Target, a bacterial CBS domain-containing protein: MQIREILTLKSDEIYSIAPTDRVESAVARMVELGVGSLVVLKAGEMVGLLTERDVVHGMVEHGCDLKDTEVSAIMVTDPVVANADDSVDYARDVMTKSHIGHLPILDGNKLLAIISFHDVARACLKEANFENSLLKRYIKHWPE

Starting binder, an antibody Fv: VH: QVQLLESGAVLARPGTSVKISCKASGFVSTNGMEHWVKQRPGQGLEWIGGNRARYDYTMYDPKFQGRVTITADTSTSTVFMELSSLRSEDTAVYYCARSDNSSLRYWGQGTLVTVSS VL: DIQMTQSPSSLSASVGDRVTITCKASQDVSIGLSWYQQKPEKAPKSLIYYADELDDGVPSRFSGSGSGTDYTLTISSLQPEDFATYYCLQSYFNKYTFGGGTKVEIK

Predicted complex (target, then binder):
């Protein structure tokens, strides 16, 4: 199964924030949109990724209220990415090994989507359940 | 005041290994990536690899894959680079650097590694 | 792999000259391009990030421009302290490649 197949079942919406925006605004936007990450865009180009995890680290490093802290101060620049043609297994392995909750997906040089570990886990579970149901049908029809 | 301080110059024999260090101080954020850059005498800059300790993520330029190991000790804010199976062409200055805004904004002073028989 | 072609490899100029250095990428690197200055026996110094943003403390005579595959560093009026080697670096999505460098020498 390729990552592209996961994307056909998701919204095309990519939620974003600017690097010069305040972290306070980014947090409010995450809550309003119900998302755990925002792509950081500068002039339409991805320059980073801001996750809830990064906000928590920022609170320790810059103070719990994050007052006057810009997104660029806590965002992850050069985030790990994958290609839409990469396998779901590759995404699972990269995300678990590196403790990554959100993975930007490219098609060539263009940002196509952001997937969560939940999206990857759901796809892996669905594939495993399908394989299990095939095995159950094989056993049920086993010749005596 | 932010600073990257590298370990001292090393003289090594061919076929051995060297491990050099880079200690960071004065940095507020831990979301940056630590990089290693090679420069042979009279030559240009060459990216070796990098480590992002917050995410336990290490990457290498393919030319160095298999001979270089980059590790980090977050408790001491120190990154290490180990280069194995040394050759004469490994004689170079090795810089550590820390990225900010996709730029290698902070640089160590450089570590000279000399490989000679 | 992304290839970076930096030109010229060297140039001679006088104080007050306008100097232009070019980097060309083998593919679109978005705005993930930065510029560095290195003087002999010194560590490199960051000049420009995101293709056109001046780093802190960099004189306004330095400027960056470009997009996609073609990028330019310009020194509007060369000063004695600007004789150095200049490098570009692309850092598009975890791919890091330096250009070959441009040595700027006194004429």
């Amino acid at each position: 199964m390729q990552i592209r197949e996961i994307l056909t079942l998701k919204s095309d919406e990519i939620y974003s924030i600017a690097p010069t925006d305040r972290v306070e605004s980014a947090v409010a936007r995450m809550v309003e949109l119900g998302v755990g990450s925002l792509v950081v865009l500068k002039a339409g180009e991805m320059v980073g990724l801001l996750t809830e995890r990064d906000v928590v680290h920022g609170m320790v490093e810059h103070g719990c209220d994050l007052k006057d802290t810009e997104v660029s101060a806590i965002m992850v620049t050069d985030p790990v990415v994958a290609n839409a043609d990469d396998s779901v297994d590759y995404a699972r392995d990269v995300m678990t090994k590196s403790h990554i909750g959100h993975l930007p997906i490219l098609d060539g040089n263009k940002l196509l989507a952001i997937i969560s570990f939940h999206d990857v886990a759901r796809a892996c579970l669905k594939e495993a359940n399908f394989e299990n149901s095939l095995l159950k049908r094989y056993i049920k029809h086993w010749p005596e | 005041q932010v600073q990257l301080l590298e370990s001292g110059a090393v003289l090594a024999r061919p076929g051995t290994s060297v491990k050099i260090s880079c200690k960071a101080s004065g940095f507020v954020s831990t979301n940056g990536m630590e990089h290693w850059v090679k420069q042979r005498p009279g030559q240009g800059l060459e990216w070796i690899g990098g480590n992002r300790a917050r995410y336990d993520y290490t990457m290498y330029d393919p030319k160095f894959q298999g001979r270089v190991t980059i590790t980090a000790d977050t408790s001491t804010s120190t990154v290490f680079m180990e280069l194995s199976s040394l050759r004469s062409e490994d004689t170079a200055v090795y810089y550590c650097a820390r990225s900010d805004n996709s730029s290698l904004r902070y640089w160590g002073q450089g570590t000279l590694v000399t490989v000679s028989s | 792999d992304i290839q970076m072609t930096q030109s010229p490899s060297s140039l001679s100029a006088s104080v007050g000259d306008r100097v232009t250095i070019t980097c060309k990428a083998s593919q679109d690197v978005s705005i993930g391009l930065s510029w560095y200055q290195q003087k002999p026996e010194k560590a490199p110094k960051s000049l420009i990030y995101y293709a056109d943003e001046l780093d802190d403390g960099v004189p306004s005579r330095f400027s960056g421009s470009g997009s996609g595959t073609d990028y330019t560093l310009t020194i509007s009026s060369l000063q004695p302290e600007d004789f150095a080697t200049y490098y570009c670096l692309q850092s598009y999505f975890n791919k890091y490649t330096f250009g070959g460098g441009t040595k700027v020498e006194i004429k």

The starting heavy chain meets the target's helical R53, D54, H57 and E61 and the stretch from I74 to V80. The light chain covers strand residues K42, E45, M46 and V47 and reaches loop residues D78 and N109. Binder residues carry H: or L: for heavy or light, target residues have no prefix, and numbering is sequential along each chain.

However plausible they look, all structures and binding effects here are computed, not measured. Each round makes changes to the best design so far, the incumbent, and is judged against it.

How does H:R52K + H:R54D affect recognition of the target?

Prediction: Recognition suffers badly. In CDR-H2, H:R52 rests on V76, while H:R54 forms salt bridges with D54 and E61. The variant has no reliable pose, but an aspartate facing those two acids would plausibly be repelled.

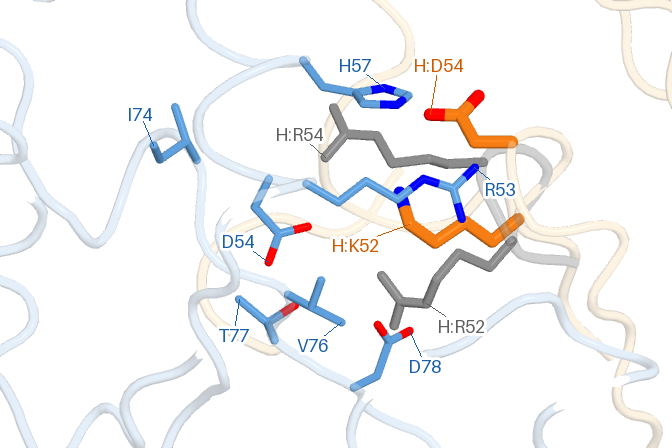
H:R54D and H:R52K near R53, D54, H57 and V76, with old side chains gray, new ones orange and target residues blue. Each close-up shows one of several predicted models, with close polar atoms joined by dashes; some don't hold up in repeat predictions, and the text doesn't count them.

What does H:R54Y + L:Y50F do to affinity?

Prediction: It reduces it sharply, leaving no dependable pose. Tyrosine cannot replace the salt bridges of H:R54. Phenylalanine keeps the ring that L:Y50 lays against K42 and V47, so the lost charge is the likelier cause.

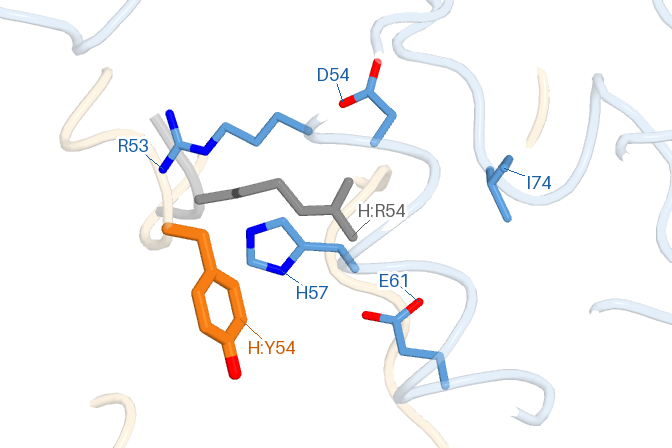
H:R54Y beside D54, H57 and E61.

Does H:T30I + H:Y55R + L:F93R disrupt association with the target?

Prediction: Yes, severely, and placement becomes uncertain. Isoleucine lacks the hydroxyl that H:T30 offers E61. One arginine replaces the H:Y55 ring lying against positively charged R53, and another replaces L:F93 on hydrophobic M46 and L106. Any of these could be costly.

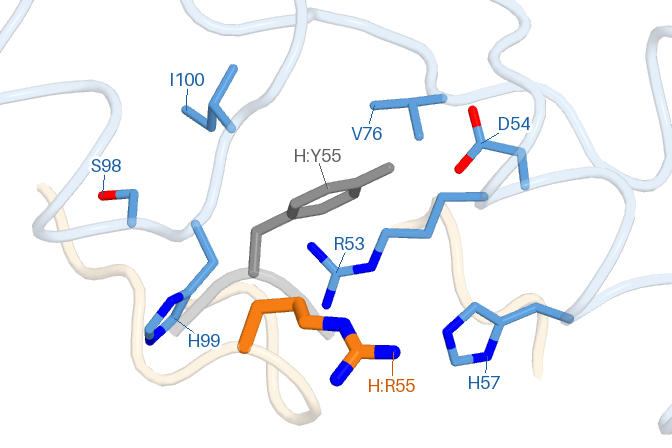
H:Y55R overlaid on the incumbent's pose, near R53, D54 and V76.

Where does H:S99T + H:S102R + L:N94R stand against the incumbent in binding?

Prediction: Far below it. The two CDR-H3 serines make little or no contact, and L:N94 in CDR-L3 hydrogen-bonds to the D78 backbone. With no trustworthy pose for the variant, the contacts cannot explain the loss.

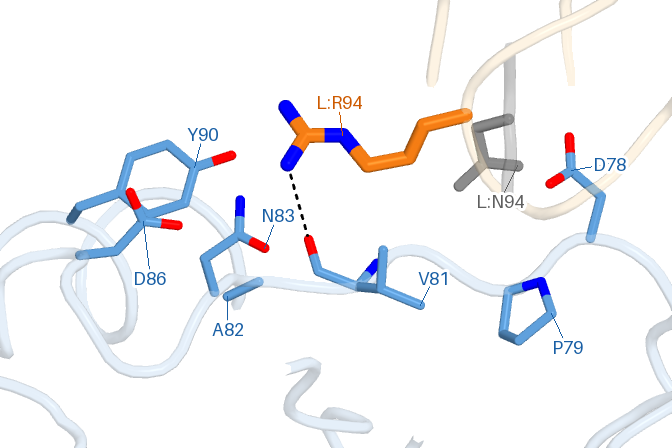
L:N94R near D78, P79, V81 and N83.

Would you expect H:S29N + H:Y57N + L:N94R to destabilise the complex?

Prediction: No, it is likely stabilised, and this variant becomes the incumbent. In CDR-H1, H:S29 bonds to E61, whereas H:N29 bonds to the backbone of S72 and M75 and lies against A73 and I74. An amide can both donate and accept hydrogen bonds, which suits exposed backbone. Nearby, H:N31 gains a bond to D54.

H:N57 trades tyrosine's packing on V80 and S98 for a hydrogen bond to S98. L:R94 keeps the D78 backbone bond and adds packing against D78 and V80. No single change can claim the gain, though L:N94R alone evidently does not account for the previous round.

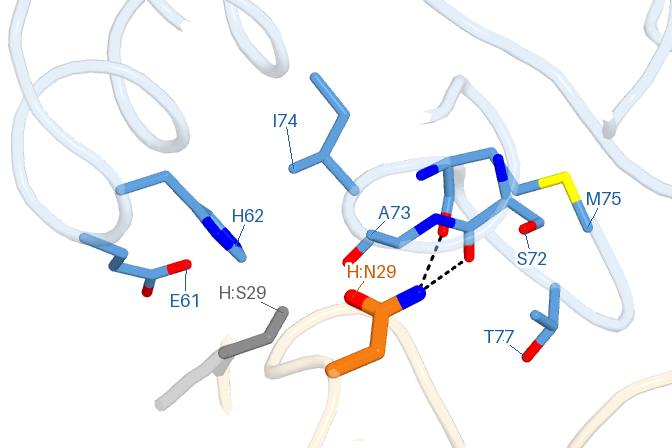
H:S29N among E61, S72, A73, I74 and M75.

Is binding diminished in H:V28T + H:T30S + H:R52H?

Prediction: Yes, diminished. H:R52, which now bonds to the backbone of T77 and D78, gives way to a shorter histidine that only grazes V76. H:S30 still bonds to E61 but loses threonine's packing, and H:T28 adds little. H:N29 also loses several contacts, so weaker backbone anchoring may be responsible.

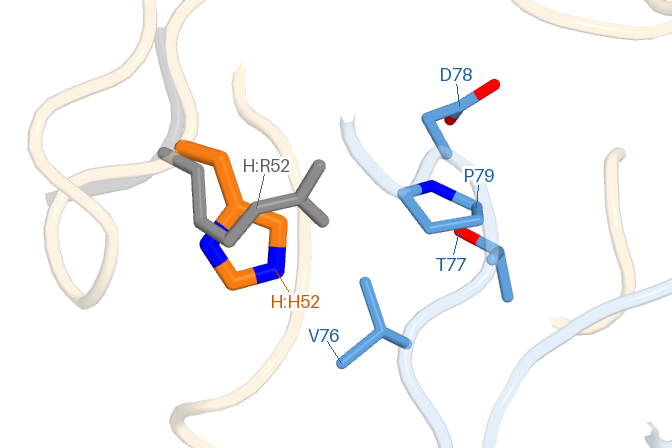
H:R52H beside V76, T77 and D78.

What happens to recognition with H:N31M + L:I31E?

Prediction: It suffers greatly, and no convincing pose emerges. Methionine cannot reproduce the side-chain hydrogen bonding of H:N31, which engages D54 and the I74 backbone. L:I31 lies against K42 and E45, where a glutamate might attract the first but repel the second.

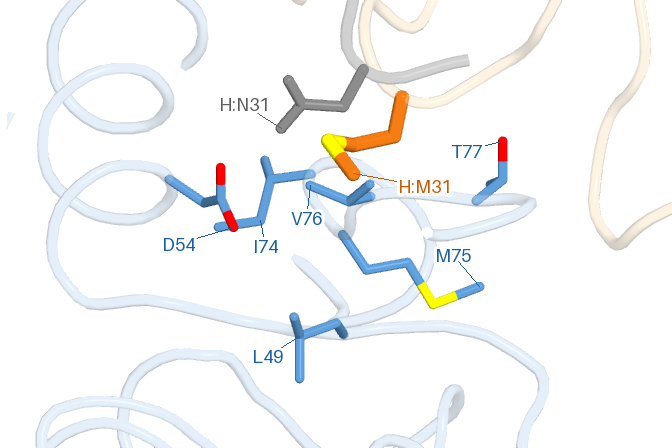
H:N31M overlaid on the incumbent's pose, near D54, I74, M75 and V76.

What does H:T30K + H:R52N + L:R94W do to affinity?

Prediction: It reduces it. H:K30 touches E61 but forms no salt bridge in place of threonine's hydrogen bond. H:N52 loses the backbone bonds to T77 and D78, and L:W94 packs against V80 and V81 without bonding to D78. The added hydrophobic contact seemingly fails to repay the lost polar ones.

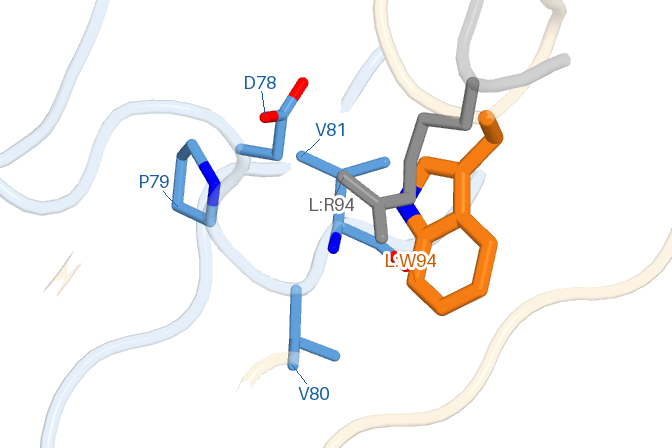
L:R94W beside D78, V80 and V81.

Does H:R52T + H:Y55R + H:N57D disrupt association?

Prediction: Yes, severely, with no credible pose. Threonine is probably too short for the backbone bonds of H:R52, arginine again replaces the ring beside R53, and aspartate puts a charge where H:N57 bonds to S98.

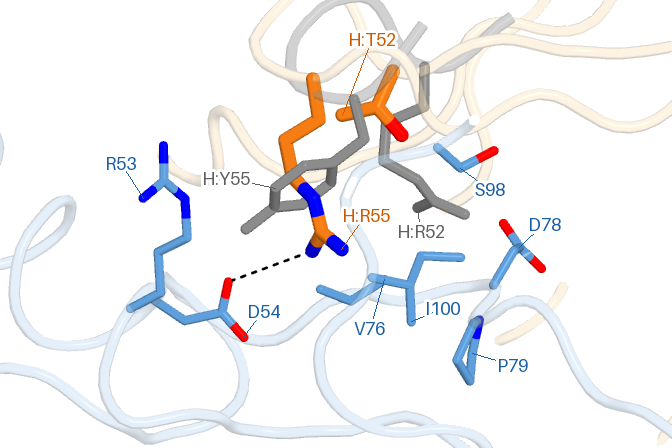
H:Y55R and H:R52T near R53, D54, V76 and D78.

How does H:R54K + L:Y96W compare with the incumbent in binding?

Prediction: It falls far below, and the binder shifts. Lysine preserves arginine's contact with H57 and salt bridge to E61. Tryptophan, however, loses both the hydrogen bond and the packing that L:Y96 makes with D78. That points toward the tyrosine's importance, although lysine is not cleared.

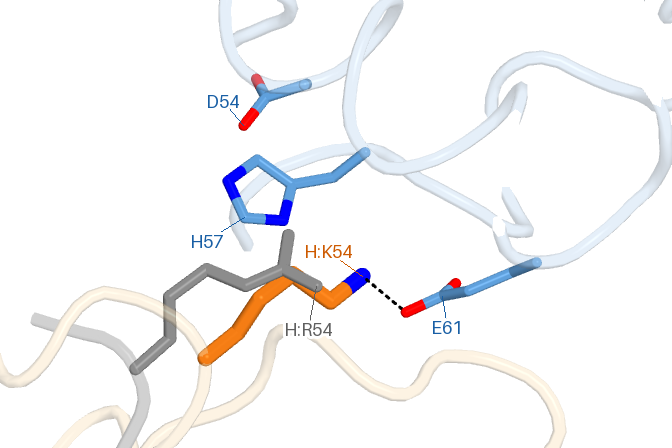
H:R54K beside D54, H57 and E61.

Would you expect L:S30R + L:F93P to destabilise the complex?

Prediction: Yes, it is likely destabilised. In CDR-L1, L:R30 turns serine's hydrogen bond to E45 into a salt bridge and reaches N109 and K110. L:P93 touches L106, where phenylalanine was touching N109. These contacts do not explain the decline; proline may constrain CDR-L3 awkwardly.

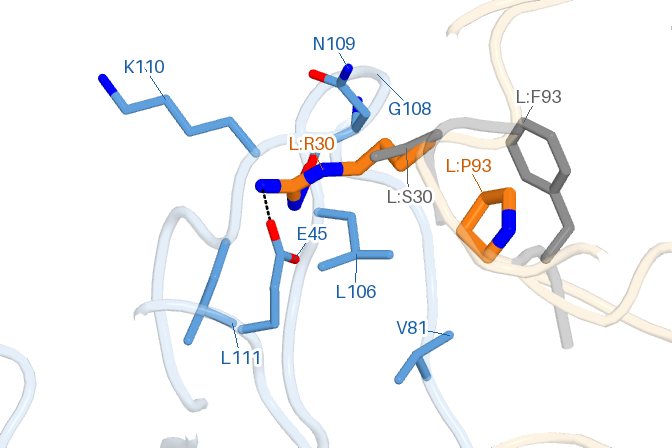
L:S30R and L:F93P near E45, L106 and N109, with the incumbent overlaid on the variant's pose.

Is binding diminished in L:I31T + L:F93Y?

Prediction: Yes, greatly, and the pose moves. L:T31 gives up isoleucine's packing against K42 and E45, while L:Y93 leaves N109 and merely brushes D86. Both changes add a hydroxyl, suggesting that at least one position is better kept nonpolar.

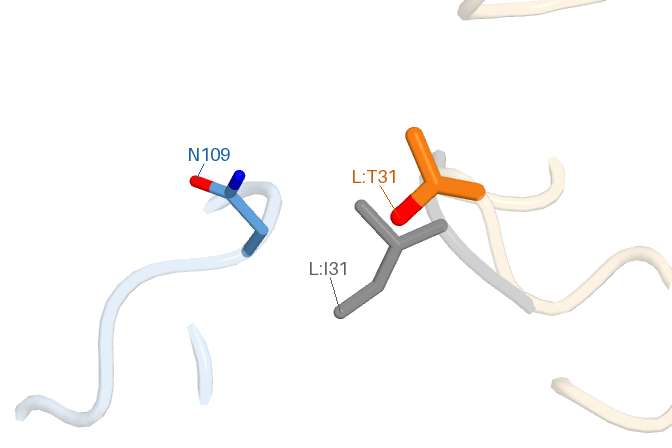
L:I31T near N109, with the incumbent overlaid on the variant's pose.

How does H:R52F + H:N57D + H:S99N affect recognition?

Prediction: It suffers badly, and the binder finds no settled position. A phenyl ring cannot make the hydrogen bonds of H:R52, aspartate again replaces the amide facing S98, and asparagine adds bulk near T77 and D78. Their shares of the loss are unknown.

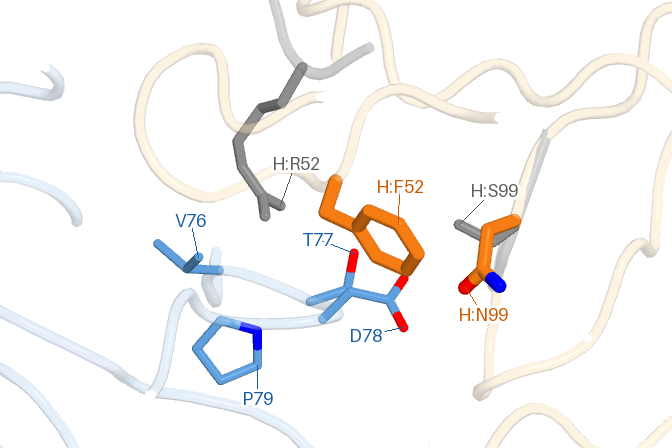
H:R52F and H:S99N overlaid on the incumbent's pose, near V76, T77 and D78.

What does H:V28T + L:Y92N do to affinity?

Prediction: It raises it, and both changes join the incumbent. H:T28 bonds to H62 through its own backbone, where valine had no steady contact. L:N92 actually surrenders tyrosine's bonds and packing with E45 and N109.

Meanwhile L:F93 moves onto P79 and V81, and H:S99 gains a bond to D78. The smaller residue may let CDR-L3 settle against a more hydrophobic surface, but neither change is tested alone, and H:V28T also appears in an earlier, weaker variant.

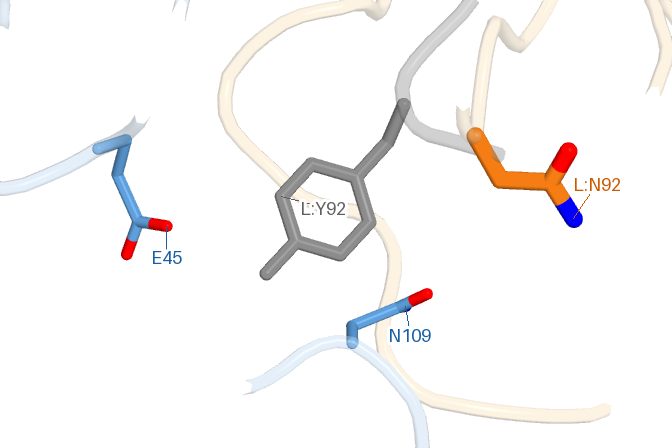
L:Y92N beside E45 and N109.

Does H:M33R + H:R52H + H:S102R disrupt association?

Prediction: No, association is essentially unaffected, so the incumbent stays. H:R33 adds a salt bridge to methionine's packing against D78. This time H:H52 keeps the backbone bonds to T77 and D78, so arginine is not the only way to make them. H:R102, like the serine it replaces, scarcely meets the target. Losses elsewhere, including the H:N31 bond to D54, may offset the gains.

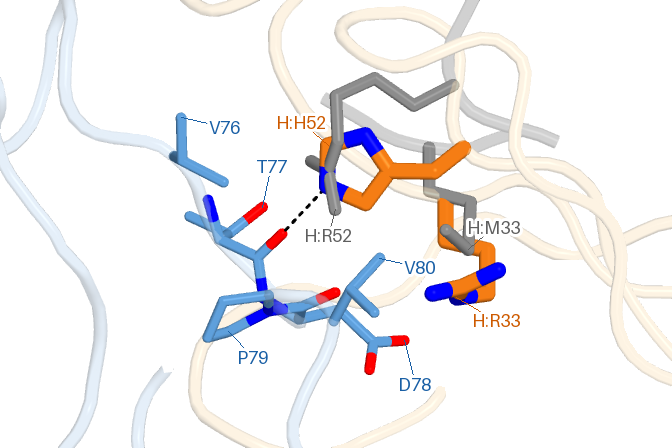
H:R52H and H:M33R near T77, D78 and P79.

Where does H:N29S + H:N57Y + L:R94N stand against the incumbent in binding?

Prediction: Far below it. These changes restore three starting residues. H:S29 loses the bonds to the S72 and M75 backbone, and H:Y57 keeps V80 but loses the S98 bond. L:R94, by now bonded to N83 and the G108 backbone, becomes an asparagine bonded to the V81 backbone. The reversal supports the three earlier changes as a set.

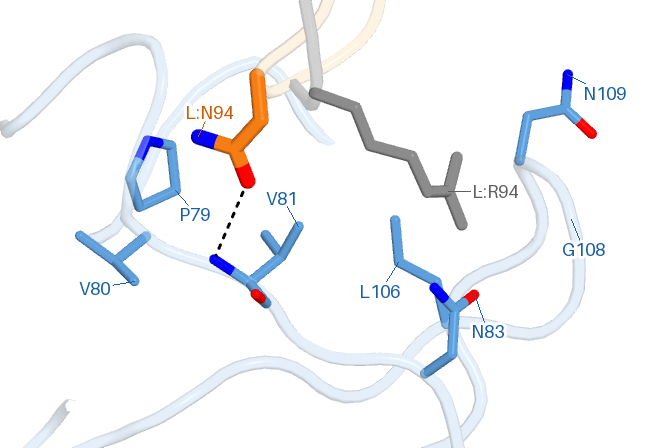
L:R94N among V81, N83 and G108.

Would you expect H:R52H + H:S99N + L:R94N to destabilise the complex?

Prediction: Yes, it is likely destabilised. H:H52 here misses the T77 and D78 backbone, H:N99 touches D78 without serine's hydrogen bond, and L:N94 rests on V81 instead of reaching N83 and G108. The salt bridge from L:E53 to K42 also disappears. Several lost polar links probably add up.

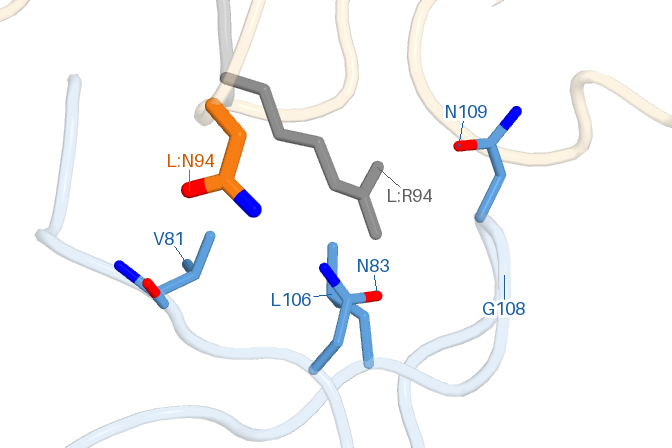
L:R94N near V81, N83, L106 and G108.

The best design overall carries H:V28T + H:S29N + H:Y57N + L:Y92N + L:N94R. It is predicted to bind far better than the start, with moderate confidence in its modelled interface.

Final sequence: VH: QVQLLESGAVLARPGTSVKISCKASGFTNTNGMEHWVKQRPGQGLEWIGGNRARYDNTMYDPKFQGRVTITADTSTSTVFMELSSLRSEDTAVYYCARSDNSSLRYWGQGTLVTVSS VL: DIQMTQSPSSLSASVGDRVTITCKASQDVSIGLSWYQQKPEKAPKSLIYYADELDDGVPSRFSGSGSGTDYTLTISSLQPEDFATYYCLQSNFRKYTFGGGTKVEIK

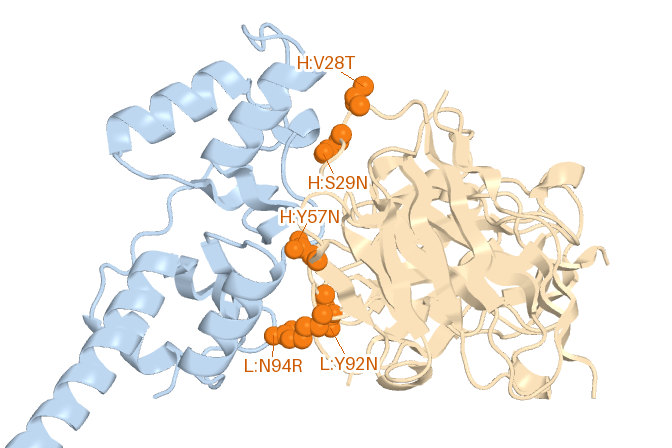
The final complex, with the target pale blue, the binder pale orange and side chains that differ from the start as orange spheres.

What does this target want? Since changes always come in groups, the lessons for single positions are inferences. The predictions favor hydrogen bonds to the target's exposed backbone, from asparagines at H:29, H:31 and H:57 and arginines at H:52 and L:94. They also favor partners for its acids: H:T30 and H:R54 for E61, H:N31 and H:Y55 for D54, and the hydroxyls of H:S99 and L:Y96 for D78.

Around these, the predictions favor keeping L:I31, L:Y50 and L:E53 against K42, and nonpolar L:F93 on M46, P79 and V81, with H:T28 and the smaller L:N92 taken as a pair. They argue against removing the positive charge at H:54, placing arginine at H:55 or aspartate at H:57, and exchanging hydrogen-bonding side chains for hydrophobic bulk. An extra salt bridge is not enough to raise predicted binding when other contacts slip away.